# Side-chain changes in a minibinder against an HTH cro/C1-type protein

The target was an HTH cro/C1-type domain-containing protein from Pseudomonadota.

Target sequence: MTQDYEQLRLQLAENIRLMRRVKNLTQEQLALMAEVDRTYVSQIERCTGNPSLLVLCKLANIFEVTADQLLVEPDLLRSTLHVK

Starting binder sequence: SAEEERRRLAEASKRVAERLAGRYPVRGLVERAKEHAEKLAERPGAELVLRRVLSLLQRAYEEGKPEEAVRRMLEAIIRALSQ

Folding the sequences together gives this model.
């Protein structure tokens, strides 16, 4: 089974945006918490960045999810928010 | 309560920021950061950001970070707290 890089970037962007809004964080606030530049967060959300595994782990920890959950189809991640 | 926690975090943050202003020539940045922390304490859901702000300030003070690093940290805090 072949993973589509562009599809994963789109899913990541939507999932980061979703979780950031769930946590009531601006892009600047998320960047402060993850210790990255705001432009790094903006690039992820606009599908123009290629974040490192380290940054993905930082974001996952902030959102209290596993890193793989940030890569799933967004409707799947959204459905888990009421169980938590 | 969450409101009580936010106020406690903002007050602690202001105290640590004031100590930084006593050690580094960053008075203007400190006063701006304190003003924004006060405003953020009134916003529901801001607890996570306030905890991070306090942690950053405490670490910079306790570790004796270089002036340029303290300046950059204060600028980042101000940007994140300005809406």
């Amino acid at each position: 089974m072949t993973q589509d890089y562009e599809q994963l970037r789109l899913q990541l962007a939507e999932n980061i945006r979703l979780m950031r809004r769930v946590k009531n964080l601006t892009q600047e606030q998320l960047a402060l918490m993850a210790e990255v530049d705001r432009t790094y967060v903006s690039q992820i959300e606009r599908c123009t960045g290629n974040p490192s595994l380290l940054v993905l782990c930082k974001l996952a920890n902030i959102f209290e999810v596993t890193a793989d959950q940030l890569l799933v189809e967004p409707d799947l991640l959204r459905s888990t928010l009421h169980v938590k | 309560s969450a409101e009580e926690e936010r106020r406690r975090l903002a007050e602690a943050s202001k105290r640590v920021a004031e100590r930084l202003a006593g050690r580094y020539p960053v008075r203007g940045l400190v006063e701006r950061a304190k003003e924004h922390a006060e405003k953020l304490a009134e916003r529901p859901g801001a607890e996570l950001v306030l905890r991070r702000v306090l942690s950053l300030l405490q670490r910079a003070y306790e570790e004796g970070k270089p002036e340029e690093a303290v300046r950059r940290m204060l600028e980042a805090i101000i940007r994140a707290l300005s809406q």

All structures and binding effects described here came from computation, and none was measured.

1. The first variant changed valine 49 to tyrosine in the binder's third helix, where the valine rested against the target's Gln29. It underperformed in silico, so the starting design remained the parent sequence, the one on which variants were built. No reliable bound arrangement emerged, and one can only infer that the ring was too bulky for this spot.

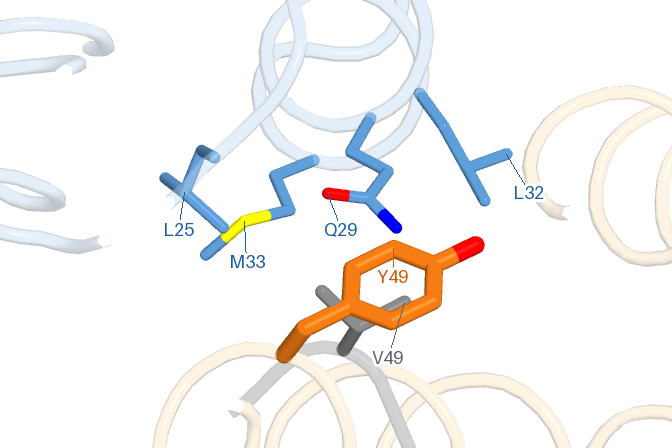
Valine 49 to tyrosine, with the old side chain in gray, the new one in orange, and target Leu25, Gln29, Leu32 and Met33 in blue. Throughout, dashed lines are the polar contacts of just the one model drawn; only those that persist from model to model count as bonds in the text.

2. Further along that helix came arginine 59 to phenylalanine. The arginine had formed a salt bridge with the target's Glu35. The modelled interaction got weaker, and the mutation was dropped. The variant could not be placed on the target with confidence, plausibly because an uncharged ring cannot replace an ion pair.

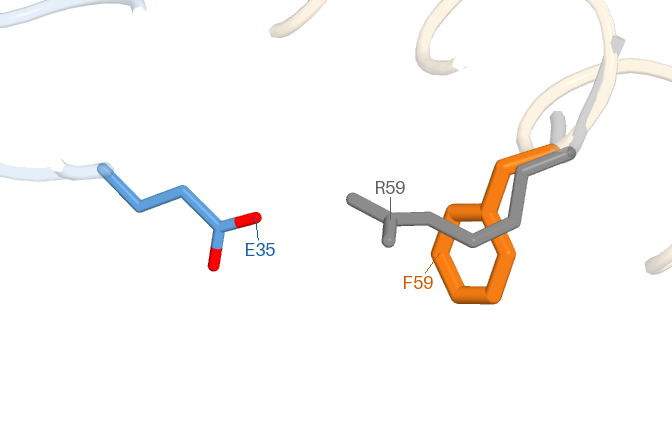
Arginine 59 to phenylalanine beside target Glu35, with the variant laid onto the parent's pose.

3. In the binder's second helix, leucine 40 to phenylalanine altered a residue with no lasting target contact. The result was a large predicted gain, and this variant became the parent sequence. The ring only grazed target Gln29. Elsewhere, binder Leu48 gained contact with target Leu25 and binder Leu56 with target Glu35, while binder Arg52 stopped packing against Glu35 but kept its salt bridge. The ring may have adjusted how the third helix sat, since its own contact hardly explained the gain.

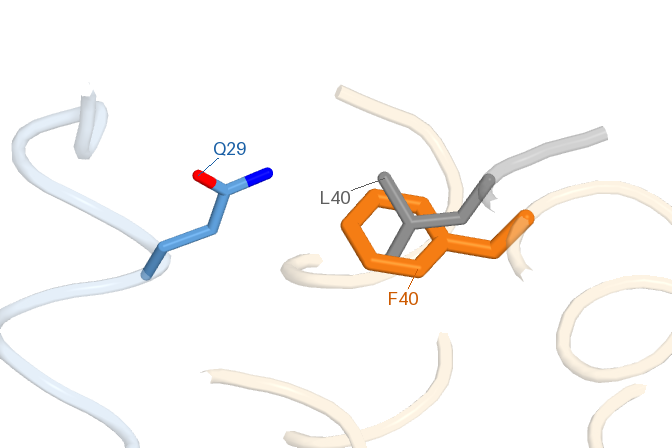
Leucine 40 to phenylalanine, shown with target Gln29.

4. Next was arginine 52 to leucine, in the third helix. The arginine lay against target Met33, hydrogen-bonded to its backbone and formed a salt bridge with target Glu35. The modelled interface deteriorated sharply, and the parent sequence stayed. No trustworthy complex was obtained. Leucine gave up the polar contacts and was perhaps too short to offer enough packing in return.

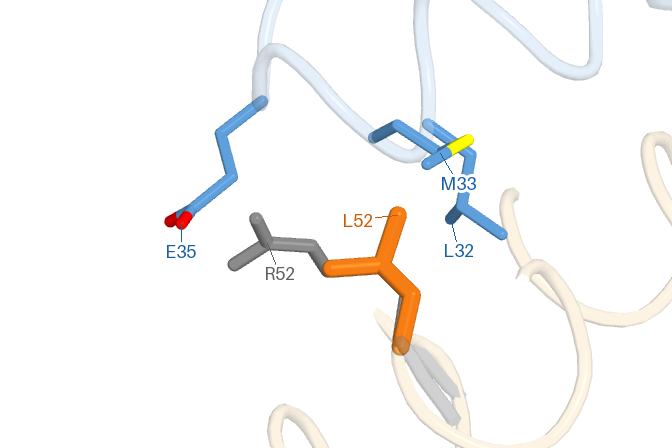
Arginine 52 to leucine, overlaid on the parent's pose, with target Leu32, Met33 and Glu35.

5. Alanine 60 to tyrosine put a large ring at a third-helix position that had no consistent contact with the target. Predicted binding was about the same, and alanine was retained. The tyrosine found no steady partner either, which suggested that this position lay outside the interface.

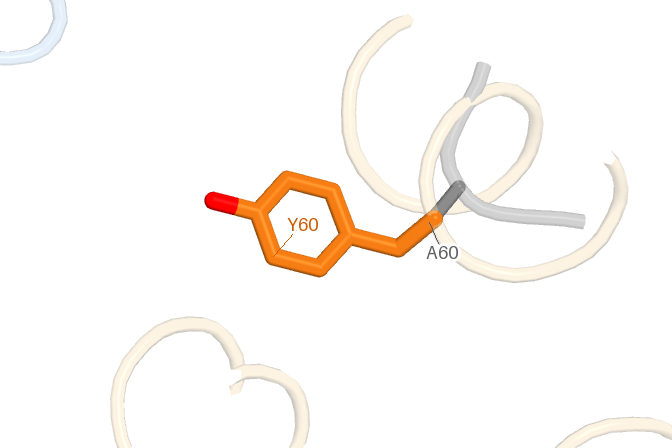
Alanine 60 to tyrosine, with no target residue near enough to be drawn.

6. At the binder's tail, glutamine 83 to tyrosine replaced a loop residue that leaned on target Thr26 and Glu28. This variant was a poorer predicted binder and was set aside. The tyrosine merely brushed target Thr26 and Gln29. A rigid ring probably followed this polar patch less well than the slender, flexible glutamine.

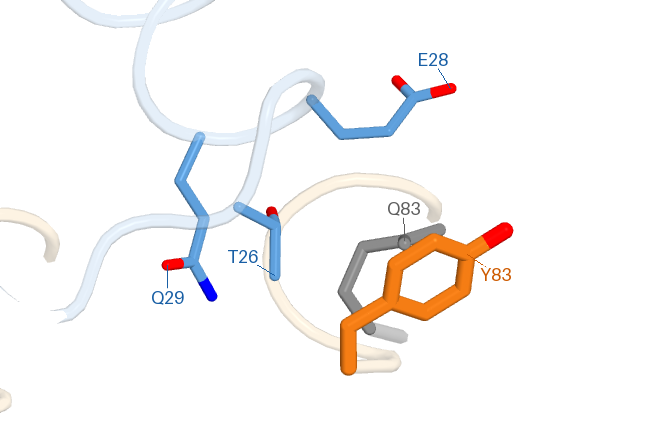
Glutamine 83 to tyrosine, with target Thr26, Glu28 and Gln29.

7. Valine 49 to tryptophan returned to the binder residue that sat against target Gln29. The variant underperformed the parent sequence by a wide margin in silico and was discarded. Its placement on the target was uncertain. As with tyrosine here, the likely trouble was an aromatic ring in a space suited to a small side chain.

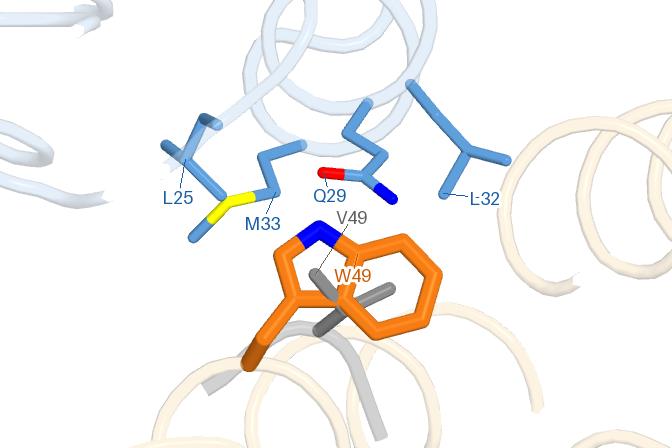
Valine 49 to tryptophan, with target Leu25, Gln29, Leu32 and Met33.

8. Arginine 52 to tyrosine again replaced the side chain that engaged target Met33 and Glu35. The modelled interface improved, and the variant became the parent sequence. The tyrosine packed against target Met33 and Ile62, and binder Ile77 now met target Leu32. The salt bridge at this position was therefore dispensable. A long aromatic side chain apparently covered this hydrophobic patch in a way that leucine could not.

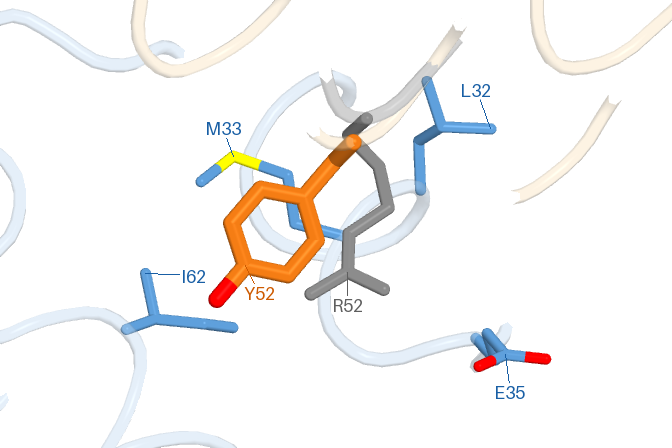
Arginine 52 to tyrosine, with target Leu32, Met33, Glu35 and Ile62.

9. In the fourth helix, methionine 73 to leucine changed a residue that made no persistent target contact. The variant outperformed the parent sequence in silico and took its place. The leucine touched target Leu32 only lightly, too little to explain the result. Being less flexible than methionine, it may have steadied the packing beside the interface.

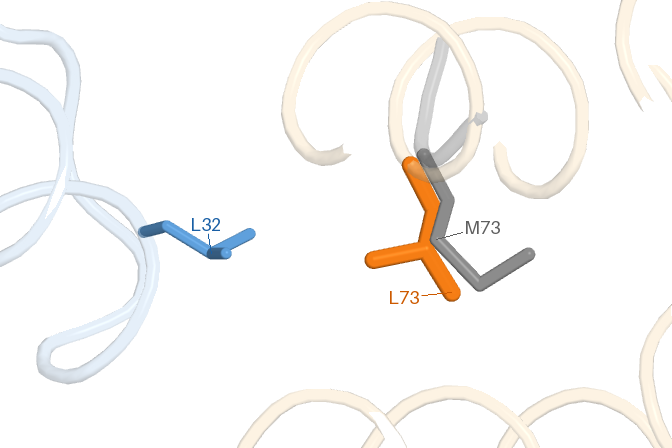
Methionine 73 to leucine, shown with target Leu32.

10. Arginine 79 to aspartate reversed a charge in the fourth helix, where the arginine lay along target Glu28 and formed a salt bridge with it. A predicted loss followed, so arginine stayed. The aspartate paired with target Arg38 instead, and binder Ala80 lost its contact with target Glu28. The new ion pair seemingly did not repay the pairing and packing lost at that glutamate.

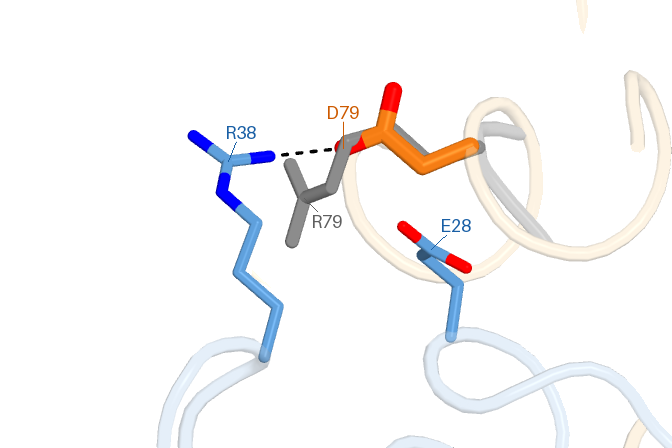
Arginine 79 to aspartate, with target Glu28 and Arg38.

11. Leucine 56 to alanine trimmed a third-helix side chain that pressed against target Leu32 and Glu35. The modelled interaction weakened, and the mutation was not kept. The alanine no longer held any steady target contact. Binder Tyr52 left target Ile62, instead meeting Leu32 and hydrogen-bonding to Glu35, while binder Phe40 settled against target Gln29. These adjustments probably could not make up for the missing hydrophobic bulk.

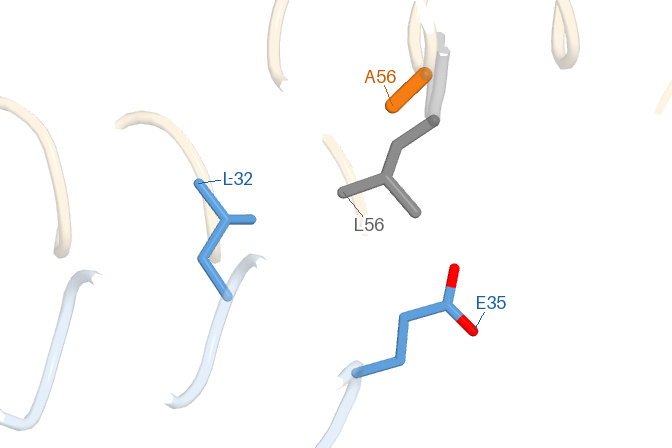
Leucine 56 to alanine, with target Leu32 and Glu35.

12. Alanine 76 to serine added a hydroxyl to a fourth-helix residue that just reached target Leu32. The modelled interface was essentially unchanged, and the parent sequence stood. Serine made the same glancing contact, so either small side chain appeared to fit.

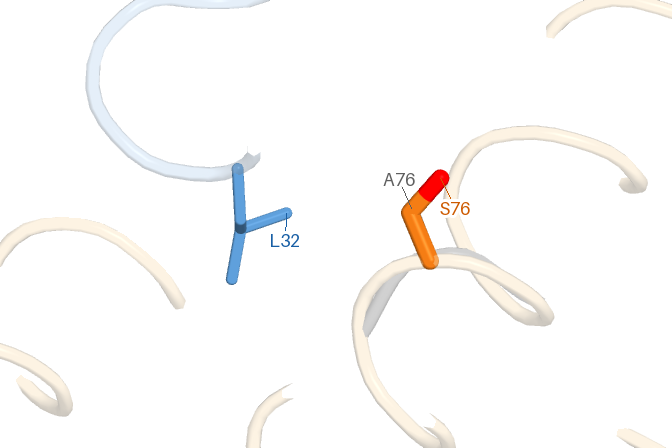
Alanine 76 to serine, shown with target Leu32.

13. Arginine 59 to proline revisited the binder's salt bridge with target Glu35. This was a far poorer predicted binder, and it was dropped. The proline had no stable target contact; binder Phe40 gained packing with target Gln29, while binder Ala80 lost it with target Glu28. Like phenylalanine, proline removed the charge, and because it lacks a backbone amide hydrogen it may also have disturbed the third helix.

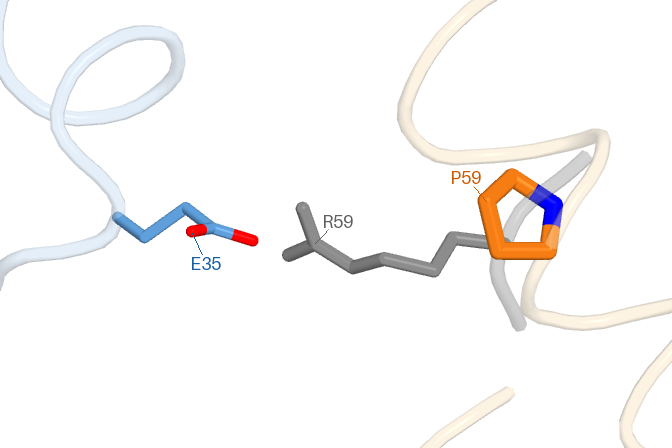
Arginine 59 to proline, shown with target Glu35.

14. Valine 49 to tryptophan was then made in the parent sequence carrying Tyr52 and Leu73, where the valine still contacted target Gln29. The predicted loss was again large, and valine remained. Once more the binder had no dependable placement, suggesting that the intervening mutations had opened no room for a ring.

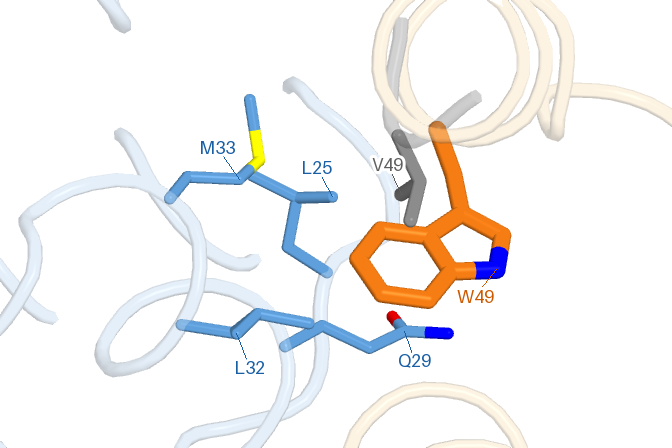
Valine 49 to tryptophan in the later parent sequence, with target Leu25, Gln29, Leu32 and Met33.

15. Phenylalanine 40 to tyrosine added a hydroxyl to the second-helix ring that skimmed target Gln29. The variant performed about as well as the parent sequence in silico and was not adopted. The tyrosine did form a hydrogen bond to that glutamine. Such bonds often replace similar ones to water, which may be why it brought no clear benefit.

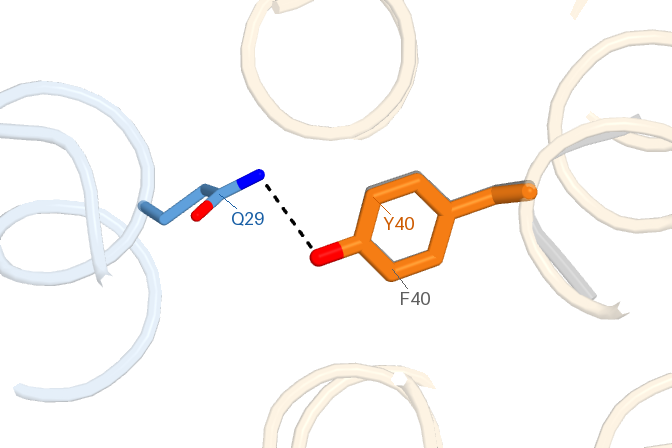
Phenylalanine 40 to tyrosine, shown with target Gln29.

16. Serine 55 to lysine introduced a positive charge in the third helix, where the serine had no regular target partner. The modelled interaction held about level, and serine was kept. The lysine also made no sustained contact, so its charge presumably had little to act on.

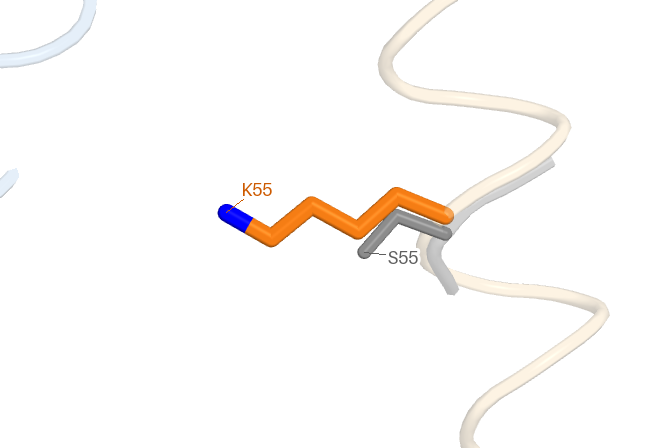
Serine 55 to lysine, with no target residue close enough to be drawn.

The best design overall was variant 9, which combined leucine 40 to phenylalanine, arginine 52 to tyrosine and methionine 73 to leucine. It was a far better predicted binder than the starting design, and its interface was modelled with confidence.

Final binder sequence: SAEEERRRLAEASKRVAERLAGRYPVRGLVERAKEHAEKFAERPGAELVLRYVLSLLQRAYEEGKPEEAVRRLLEAIIRALSQ

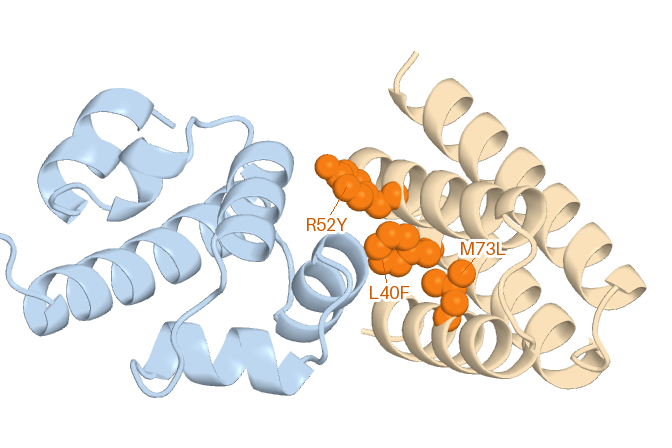
The whole final complex, with the target in pale blue, the binder in pale orange and the side chains that differ from the start as orange spheres.

The predictions favored a binder that covered the target's hydrophobic patch around Leu32 and Met33 with its third and fourth helices. Binder Leu48 lay against target Lys23, Leu25 and Met33, and binder Tyr52 spanned target Met33 and Ile62, where its ring did better than arginine or leucine. Binder Leu56 and Ile77 supplied hydrophobic bulk at target Leu32. The small binder Ala80 fitted against target Glu28, Gln29 and Leu32, with a backbone hydrogen bond to Gln29.

Around that patch, the predictions preferred arginines at binder positions 59 and 79, paired with target Glu35 and Glu28 respectively, along with a compact valine at 49 and a flexible glutamine at 83. They also favored an aromatic ring at binder position 40 and leucine at 73, although both made little contact in the final design. They disfavored rings at binder positions 49, 59 and 83, shortening Leu56 to alanine, reversing the charge at 79 and placing proline in the helix at 59.